A methionine exposed on a helix sat at the centre of the site, with a cysteine-containing loop on one side and an arginine on the other. The target was a bacterial NIF system FeS cluster assembly NifU C-terminal domain-containing protein, and the binder was a 91-residue minibinder.

Target sequence: MQSLENRVIELMQTLRPYLQEDEGDIEFVRFEDETSVLEVRFLGNCKTCPLSAMTLRAGIERYLLARIPEIRRVESVP

Starting binder sequence: QNHFTFNLKGSSPKEQALEIAEQSKEYMIEKLAEKVGLPESLFEKLMDHFVKNFVKNANDPEKYLKTILKMRRIFRMSKSKIKKLAKKYNQ

The two are predicted to dock like this:
Amino acid sequence: MQSLENRVIELMQTLRPYLQEDEGDIEFVRFEDETSVLEVRFLGNCKTCPLSAMTLRAGIERYLLARIPEIRRVESVP
Amino acid sequence: QNHFTFNLKGSSPKEQALEIAEQSKEYMIEKLAEKVGLPESLFEKLMDHFVKNFVKNANDPEKYLKTILKMRRIFRMSKSKIKKLAKKYNQ
């Protein structure tokens, strides 16, 4: 039985090549069990792009929730 | 950070894709025009192309993400490349 956190971390690895093509990256920060909120941190060009909110909501959140529906929301931290 | 909002919950994937695409189109046109120093109208057709791709891929989160990343690459092009690309889509 793989933990939800490990499943999330493993799935996030599949996102990294896409972000790395854009000279950015993303890292796992924490998964809050009681709220089911995943916290991530954008790295490199991803954190300063004017499309950061769209990237988070339309791109990353939709990608992750489609595969791990236990995630309720994804938020970025500084 | 909340310069525009996406209503991602309580909507079908197609409705979400359209709402995101329209807000993103206006924002992107503003930012590209500002970067290049040219009228916003130059970028209308280029951004219409991305709107079509967002709607086309509404039910494919991976392809939707890829479309977003392609738009982000445009911001890193030189001003001359951006202008040339936009003109390609302007009939």
């Amino acid at each position: 039985m793989q933990s939800l956190e490990n499943r999330v971390i493993e799935l996030m690895q599949t996102l990294r090549p896409y972000l790395q093509e854009d000279e950015g990256d993303i890292e796992f920060v924490r998964f809050e069990d009681e709220t089911s909120v995943l916290e991530v941190r954008f790295l490199g060009n991803c954190k300063t792009c004017p499309l950061s909110a769209m990237t988070l909501r339309a791109g990353i959140e939709r990608y992750l929730l489609a595969r791990i529906p236990e995630i309720r929301r994804v938020e970025s931290v500084p | 950070q909340n310069h525009f909002t996406f209503n991602l919950k309580g909507s079908s994937p197609k409705e979400q894709a359209l709402e995101i695409a329209e807000q993103s189109k206006e924002y992107m046109i503003e930012k590209l025009a500002e970067k290049v120093g040219l009228p916003e109208s130059l970028f209308e057709k280029l951004m219409d192309h991305f709107v079509k791709n967002f709607v086309k891929n509404a039910n494919d989160p991976e392809k939707y993400l890829k479309t977003i990343l392609k738009m982000r690459r445009i911001f890193r092009m030189s001003k001359s490349k951006i202008k040339k690309l936009a003109k390609k889509y302007n009939q």

All structures and binding outcomes here were computed, and none was measured.

That methionine, target M54, was surrounded by binder I20, S24, F54, I68 and M71. The binder's third helix supplied most of the interface, running past target Y18 and presenting arginines to the acidic E21 and D22. Each design was made from the best sequence so far, called the parent sequence, and compared with it. Only improvements were carried forward.

I68L, in the middle of helix 3, left predicted binding about the same. Isoleucine had touched target M54, T55 and A58, and leucine kept M54 and A58 while losing T55. Either branched hydrocarbon seemed adequate for this surface.

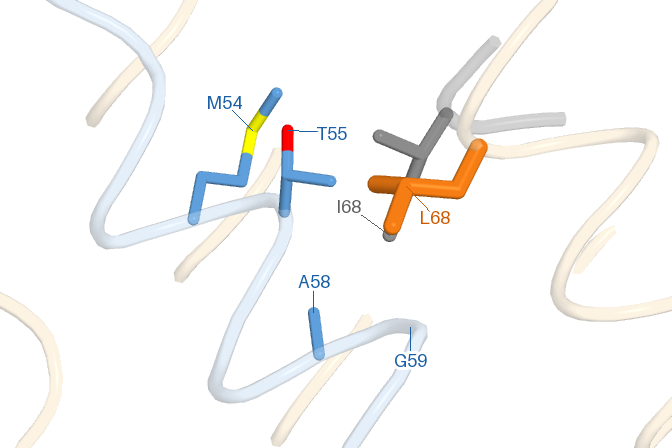
I68L beside target M54, T55, A58 and G59, with the old side chain gray, the new one orange and target residues blue. Only one of the repeated predictions is pictured each time, with dashes for its possible hydrogen bonds; the description keeps to bonds found in a majority of the models.

With K66R, also in helix 3, the modelled interaction held steady. Both side chains lay against target Y18, and both offered its ring a long stem with a positive tip.

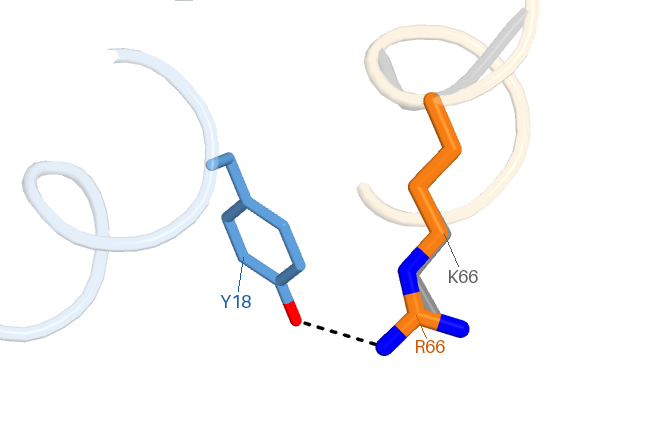
K66R beside target Y18.

R72W brought neither a predicted gain nor a loss. This helix 3 arginine had formed a salt bridge with target D22 and rested against C46, C49 and L51. Tryptophan gave up the charge pair and L51 but reached N45 and S52, so its broad ring may have compensated.

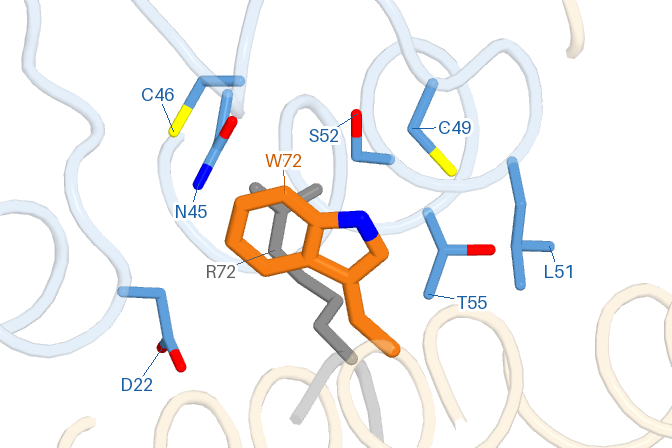
R72W with target D22, N45, C46, C49, L51 and S52.

Y89K, in helix 4, made no appreciable difference to the prediction. Neither the tyrosine nor the lysine had a persistent contact with the target.

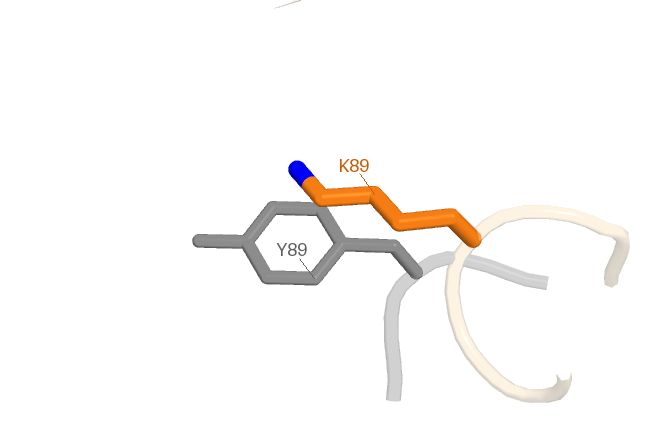
Y89K, with no target residue near enough to draw.

Combining K9I with R72Q gave a comparable predicted binder. Binder position 9, in the N-terminal loop, had no stable target partner before or after. Q72 kept target C49 and L51 and hydrogen-bonded to T55, while binder R73 took over the salt bridge to target D22.

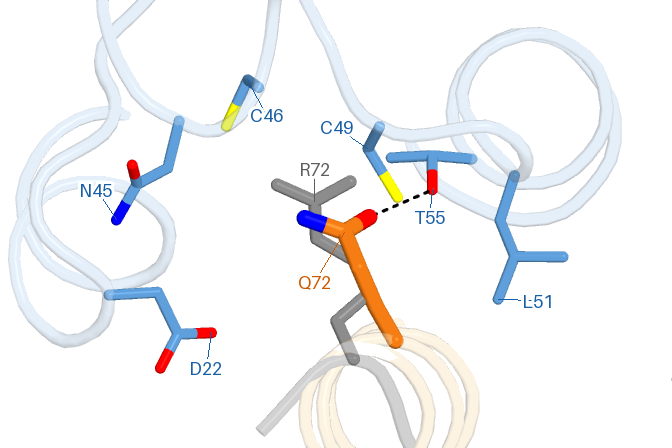
R72Q in the paired substitution, with target D22, C49, L51 and T55.

R72Q alone also left the modelled interaction level. The hydrogen bond to target T55 reappeared, as did the pairing of binder R73 with target D22. A neighbouring arginine could apparently cover for the lost charge, and K9I had added nothing evident.

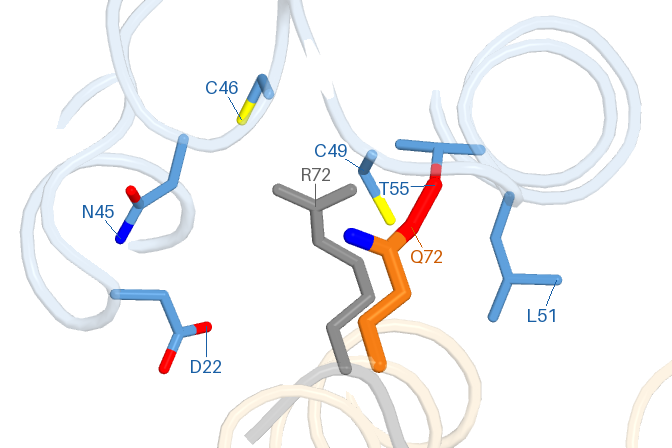
R72Q with target D22, C49, L51 and T55.

Predicted binding was essentially unchanged by Y64L in helix 3. Tyrosine had leaned on target A58, whereas leucine met target R62. Binder Q16 also gained a hydrogen bond to that arginine, but the rearrangement yielded no net benefit.

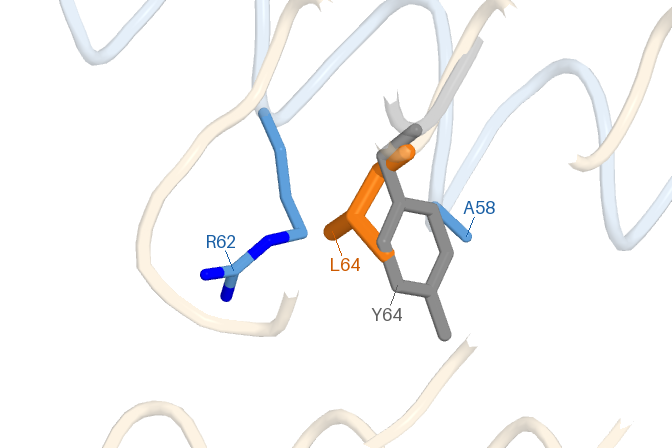
Y64L beside target A58 and R62.

The design carrying K9E and R72N matched the parent sequence in predicted binding. The loop glutamate found no lasting partner. Asparagine, though shorter than glutamine, made the same contacts with target C49, L51 and T55, and binder R73 again paired with target D22.

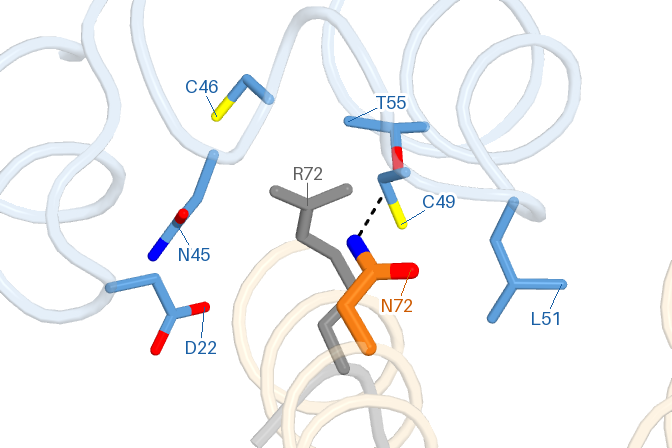
R72N with target D22, C49, L51 and T55.

E62Y, near the start of helix 3, was neutral in the model. Glutamate had hydrogen-bonded to target Y18 and lain against Y18 and Y63. Tyrosine kept both rings as neighbours without the bond, suggesting that the bond was replaceable.

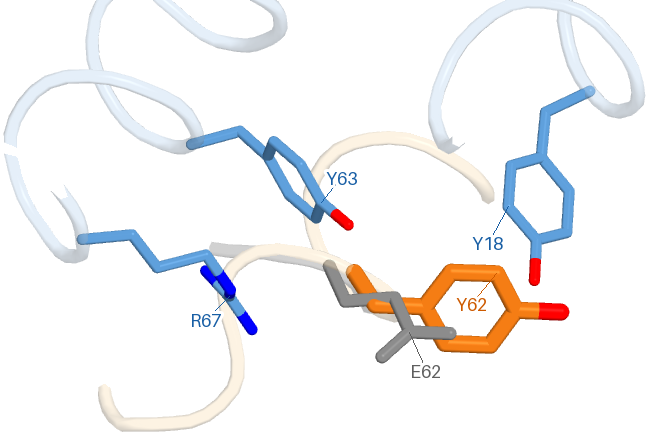
E62Y with target Y18, Y63 and R67.

After F6V in the N-terminal loop, the modelled interaction was no stronger or weaker. Phenylalanine had held no consistent contact in this parent sequence, and valine only grazed target R73.

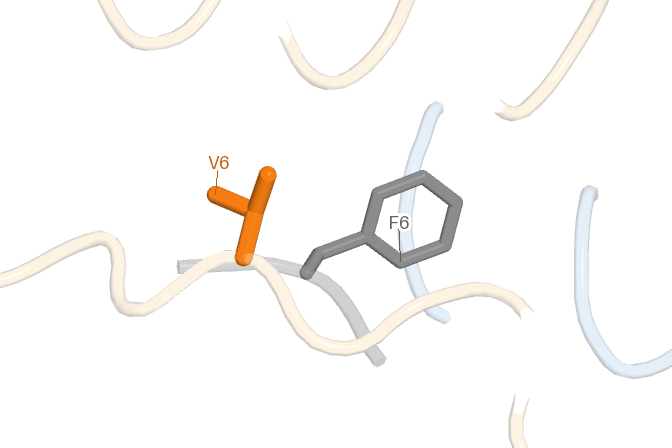
F6V, with the old binder superimposed on the new pose and no target residue near enough to draw.

R72Y produced an equivalent predicted binder. Tyrosine lost the salt bridge to target D22, retained C49 and L51, reached L56 and hydrogen-bonded to the S52 backbone. The binder shifted on the target, apparently exchanging one workable arrangement for another.

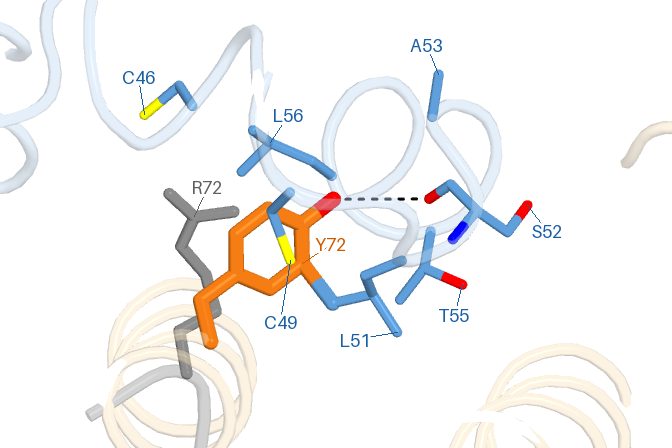
R72Y with target C49, L51, S52 and L56.

Y27F, in helix 1, had little effect on predicted binding. Removing the hydroxyl removed a hydrogen bond to the backbone of target P50, but the ring stayed on P50 and added L51, which perhaps offset the loss.

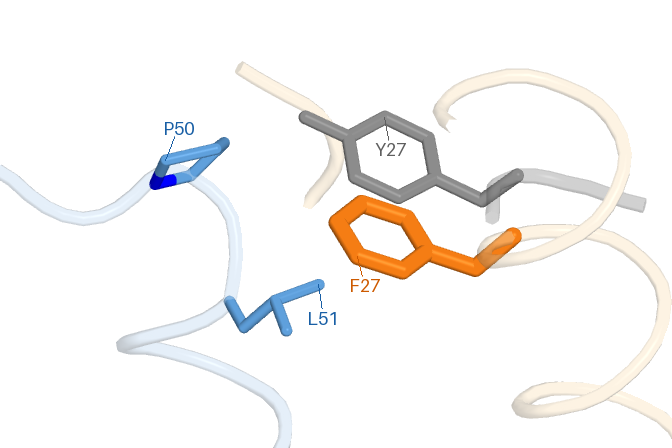
Y27F beside target P50 and L51.

With E62F, the prediction stayed about where it was. Phenylalanine could not hydrogen-bond to target Y18, but it covered Y18 and Y63 and extended to T14. As with tyrosine here, an aromatic ring was accommodated without clear advantage.

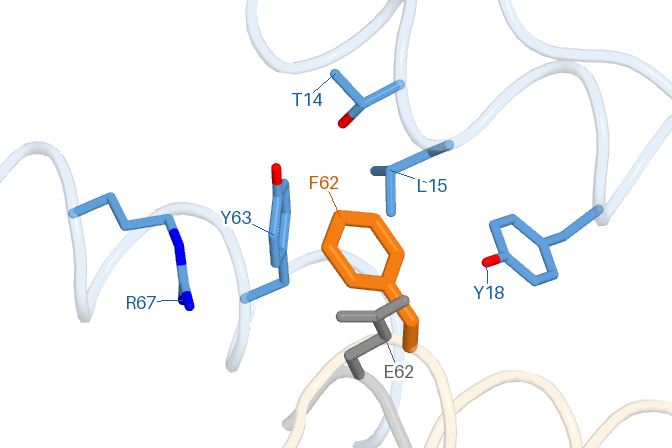
E62F with target T14, Y18 and Y63.

F75H, toward the end of helix 3, made the modelled interaction stronger and entered the parent sequence. Phenylalanine had touched target P50, and histidine touched both P50 and L51. A smaller, more polar ring may have suited the edge of this loop. However, distant contacts changed too, with binder L8 settling on target E61, R62 and L65, so the cause was not necessarily local.

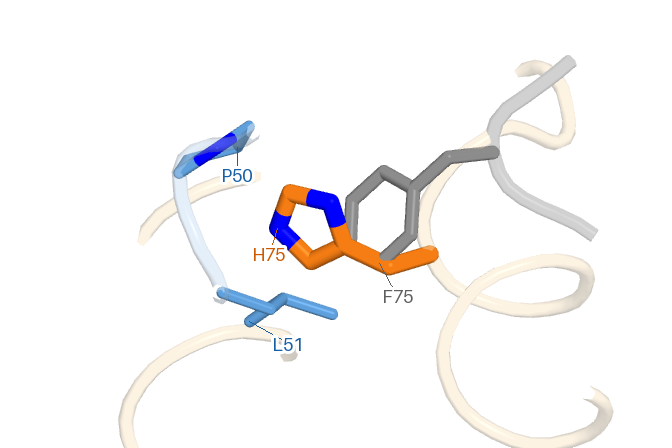
F75H beside target P50 and L51.

H3R and Y64Q together gave a large predicted gain, and both were carried forward alongside H75. Loop position 3 had no steady target contact in either form. Binder Y64 had by now been resting against target R62, and glutamine preserved that contact while adding a hydrogen bond, its amide oxygen being a natural acceptor for arginine. Elsewhere, the backbone of binder F4 bonded to target R57, binder S24 met target M54, and binder L8 left the surface. The bond to R62 was a plausible contributor, particularly as leucine had touched that arginine without benefit, but neither substitution was tested alone and the credit could not be divided.

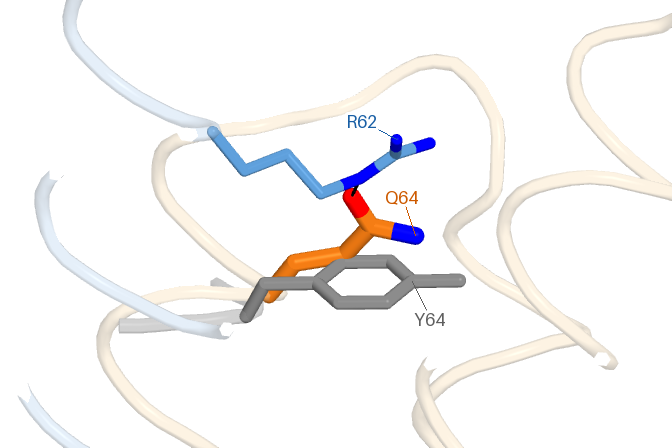
Y64Q beside target R62.

F6L left predicted binding on a par with the new parent sequence. The loop phenylalanine now lay against target R57, and leucine did likewise. The backbone bond from binder F4 to R57 disappeared at no clear cost, which argued against it being essential.

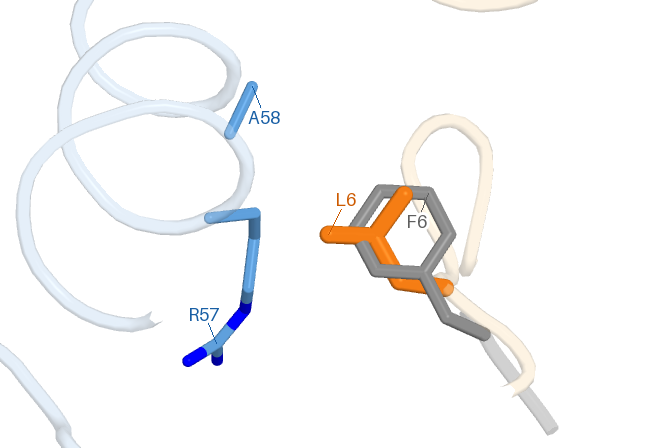
F6L beside target R57 and A58.

H75I was a poorer predicted binder, so histidine stayed. Both residues touched target L51, and that contact alone did not explain the difference. Binder Y27 lost target M54, binder K31 lost target L51, and the binder F4 backbone bond was absent. Since histidine had also outperformed phenylalanine, its polarity or compact, flat shape may have mattered more than hydrophobic bulk.

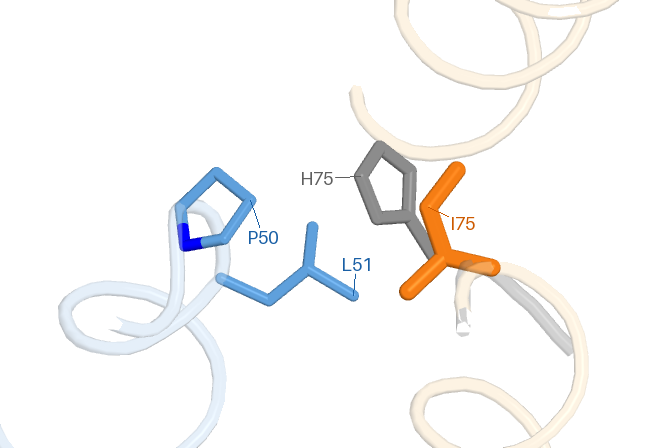
H75I beside target P50 and L51.

F54Y, in helix 2, brought a predicted gain and was kept. Phenylalanine had only brushed target A58 and R62. Tyrosine sat against A58 and hydrogen-bonded both to its backbone and to R62, so the added hydroxyl appeared to turn a marginal contact into an anchored one. Binder R76 also formed a salt bridge with target D22.

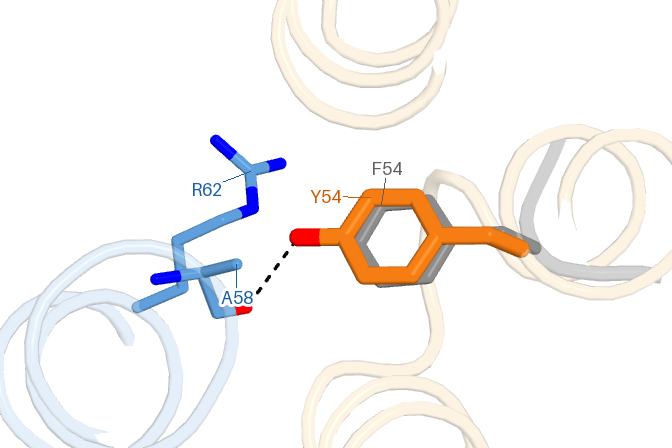
F54Y beside target A58 and R62.

That design was the best overall. It carried H3R, F54Y, Y64Q and F75H, and was a far better predicted binder than the start, with a confidently modelled interface.

Final binder sequence: QNRFTFNLKGSSPKEQALEIAEQSKEYMIEKLAEKVGLPESLFEKLMDHFVKNYVKNANDPEKQLKTILKMRRIHRMSKSKIKKLAKKYNQ

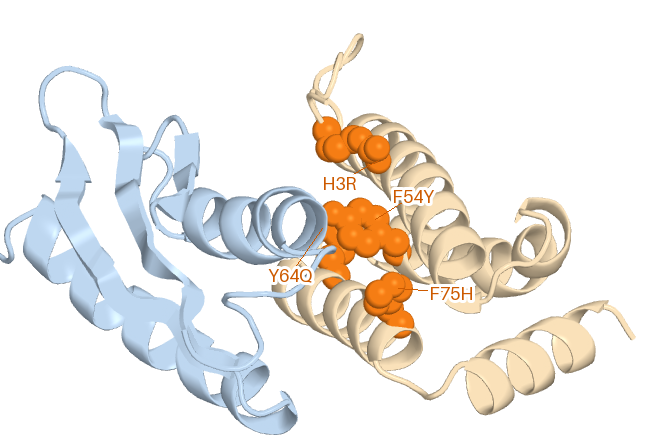
The whole final complex, with the target pale blue, the binder pale orange and the side chains from H3R, F54Y, Y64Q and F75H as orange spheres.

Taken together, the predictions favored a nonpolar centre bordered by well-placed polar groups. Binder Y27, M28, I68 and M71 enclosed target M54, while binder L65 and L69 covered target Y18, although of these only positions 27 and 68 were varied. Near target R62, the favored side chains were neutral hydrogen-bonding ones: tyrosine at binder position 54 and glutamine at 64, the latter supported only in combination with R3. Beside target L51, histidine was preferred at binder position 75, and the purely hydrophobic isoleucine and phenylalanine were the choices to avoid.

Binder arginines 72, 73 and 76 complemented target E21 and D22, though position 72 accepted amides and aromatic rings while its neighbours remained basic. The predictions offered no reward for simply adding aromatic bulk at binder positions 62 or 72, or for exchanging one hydrophobic side chain for another at 6 or 68.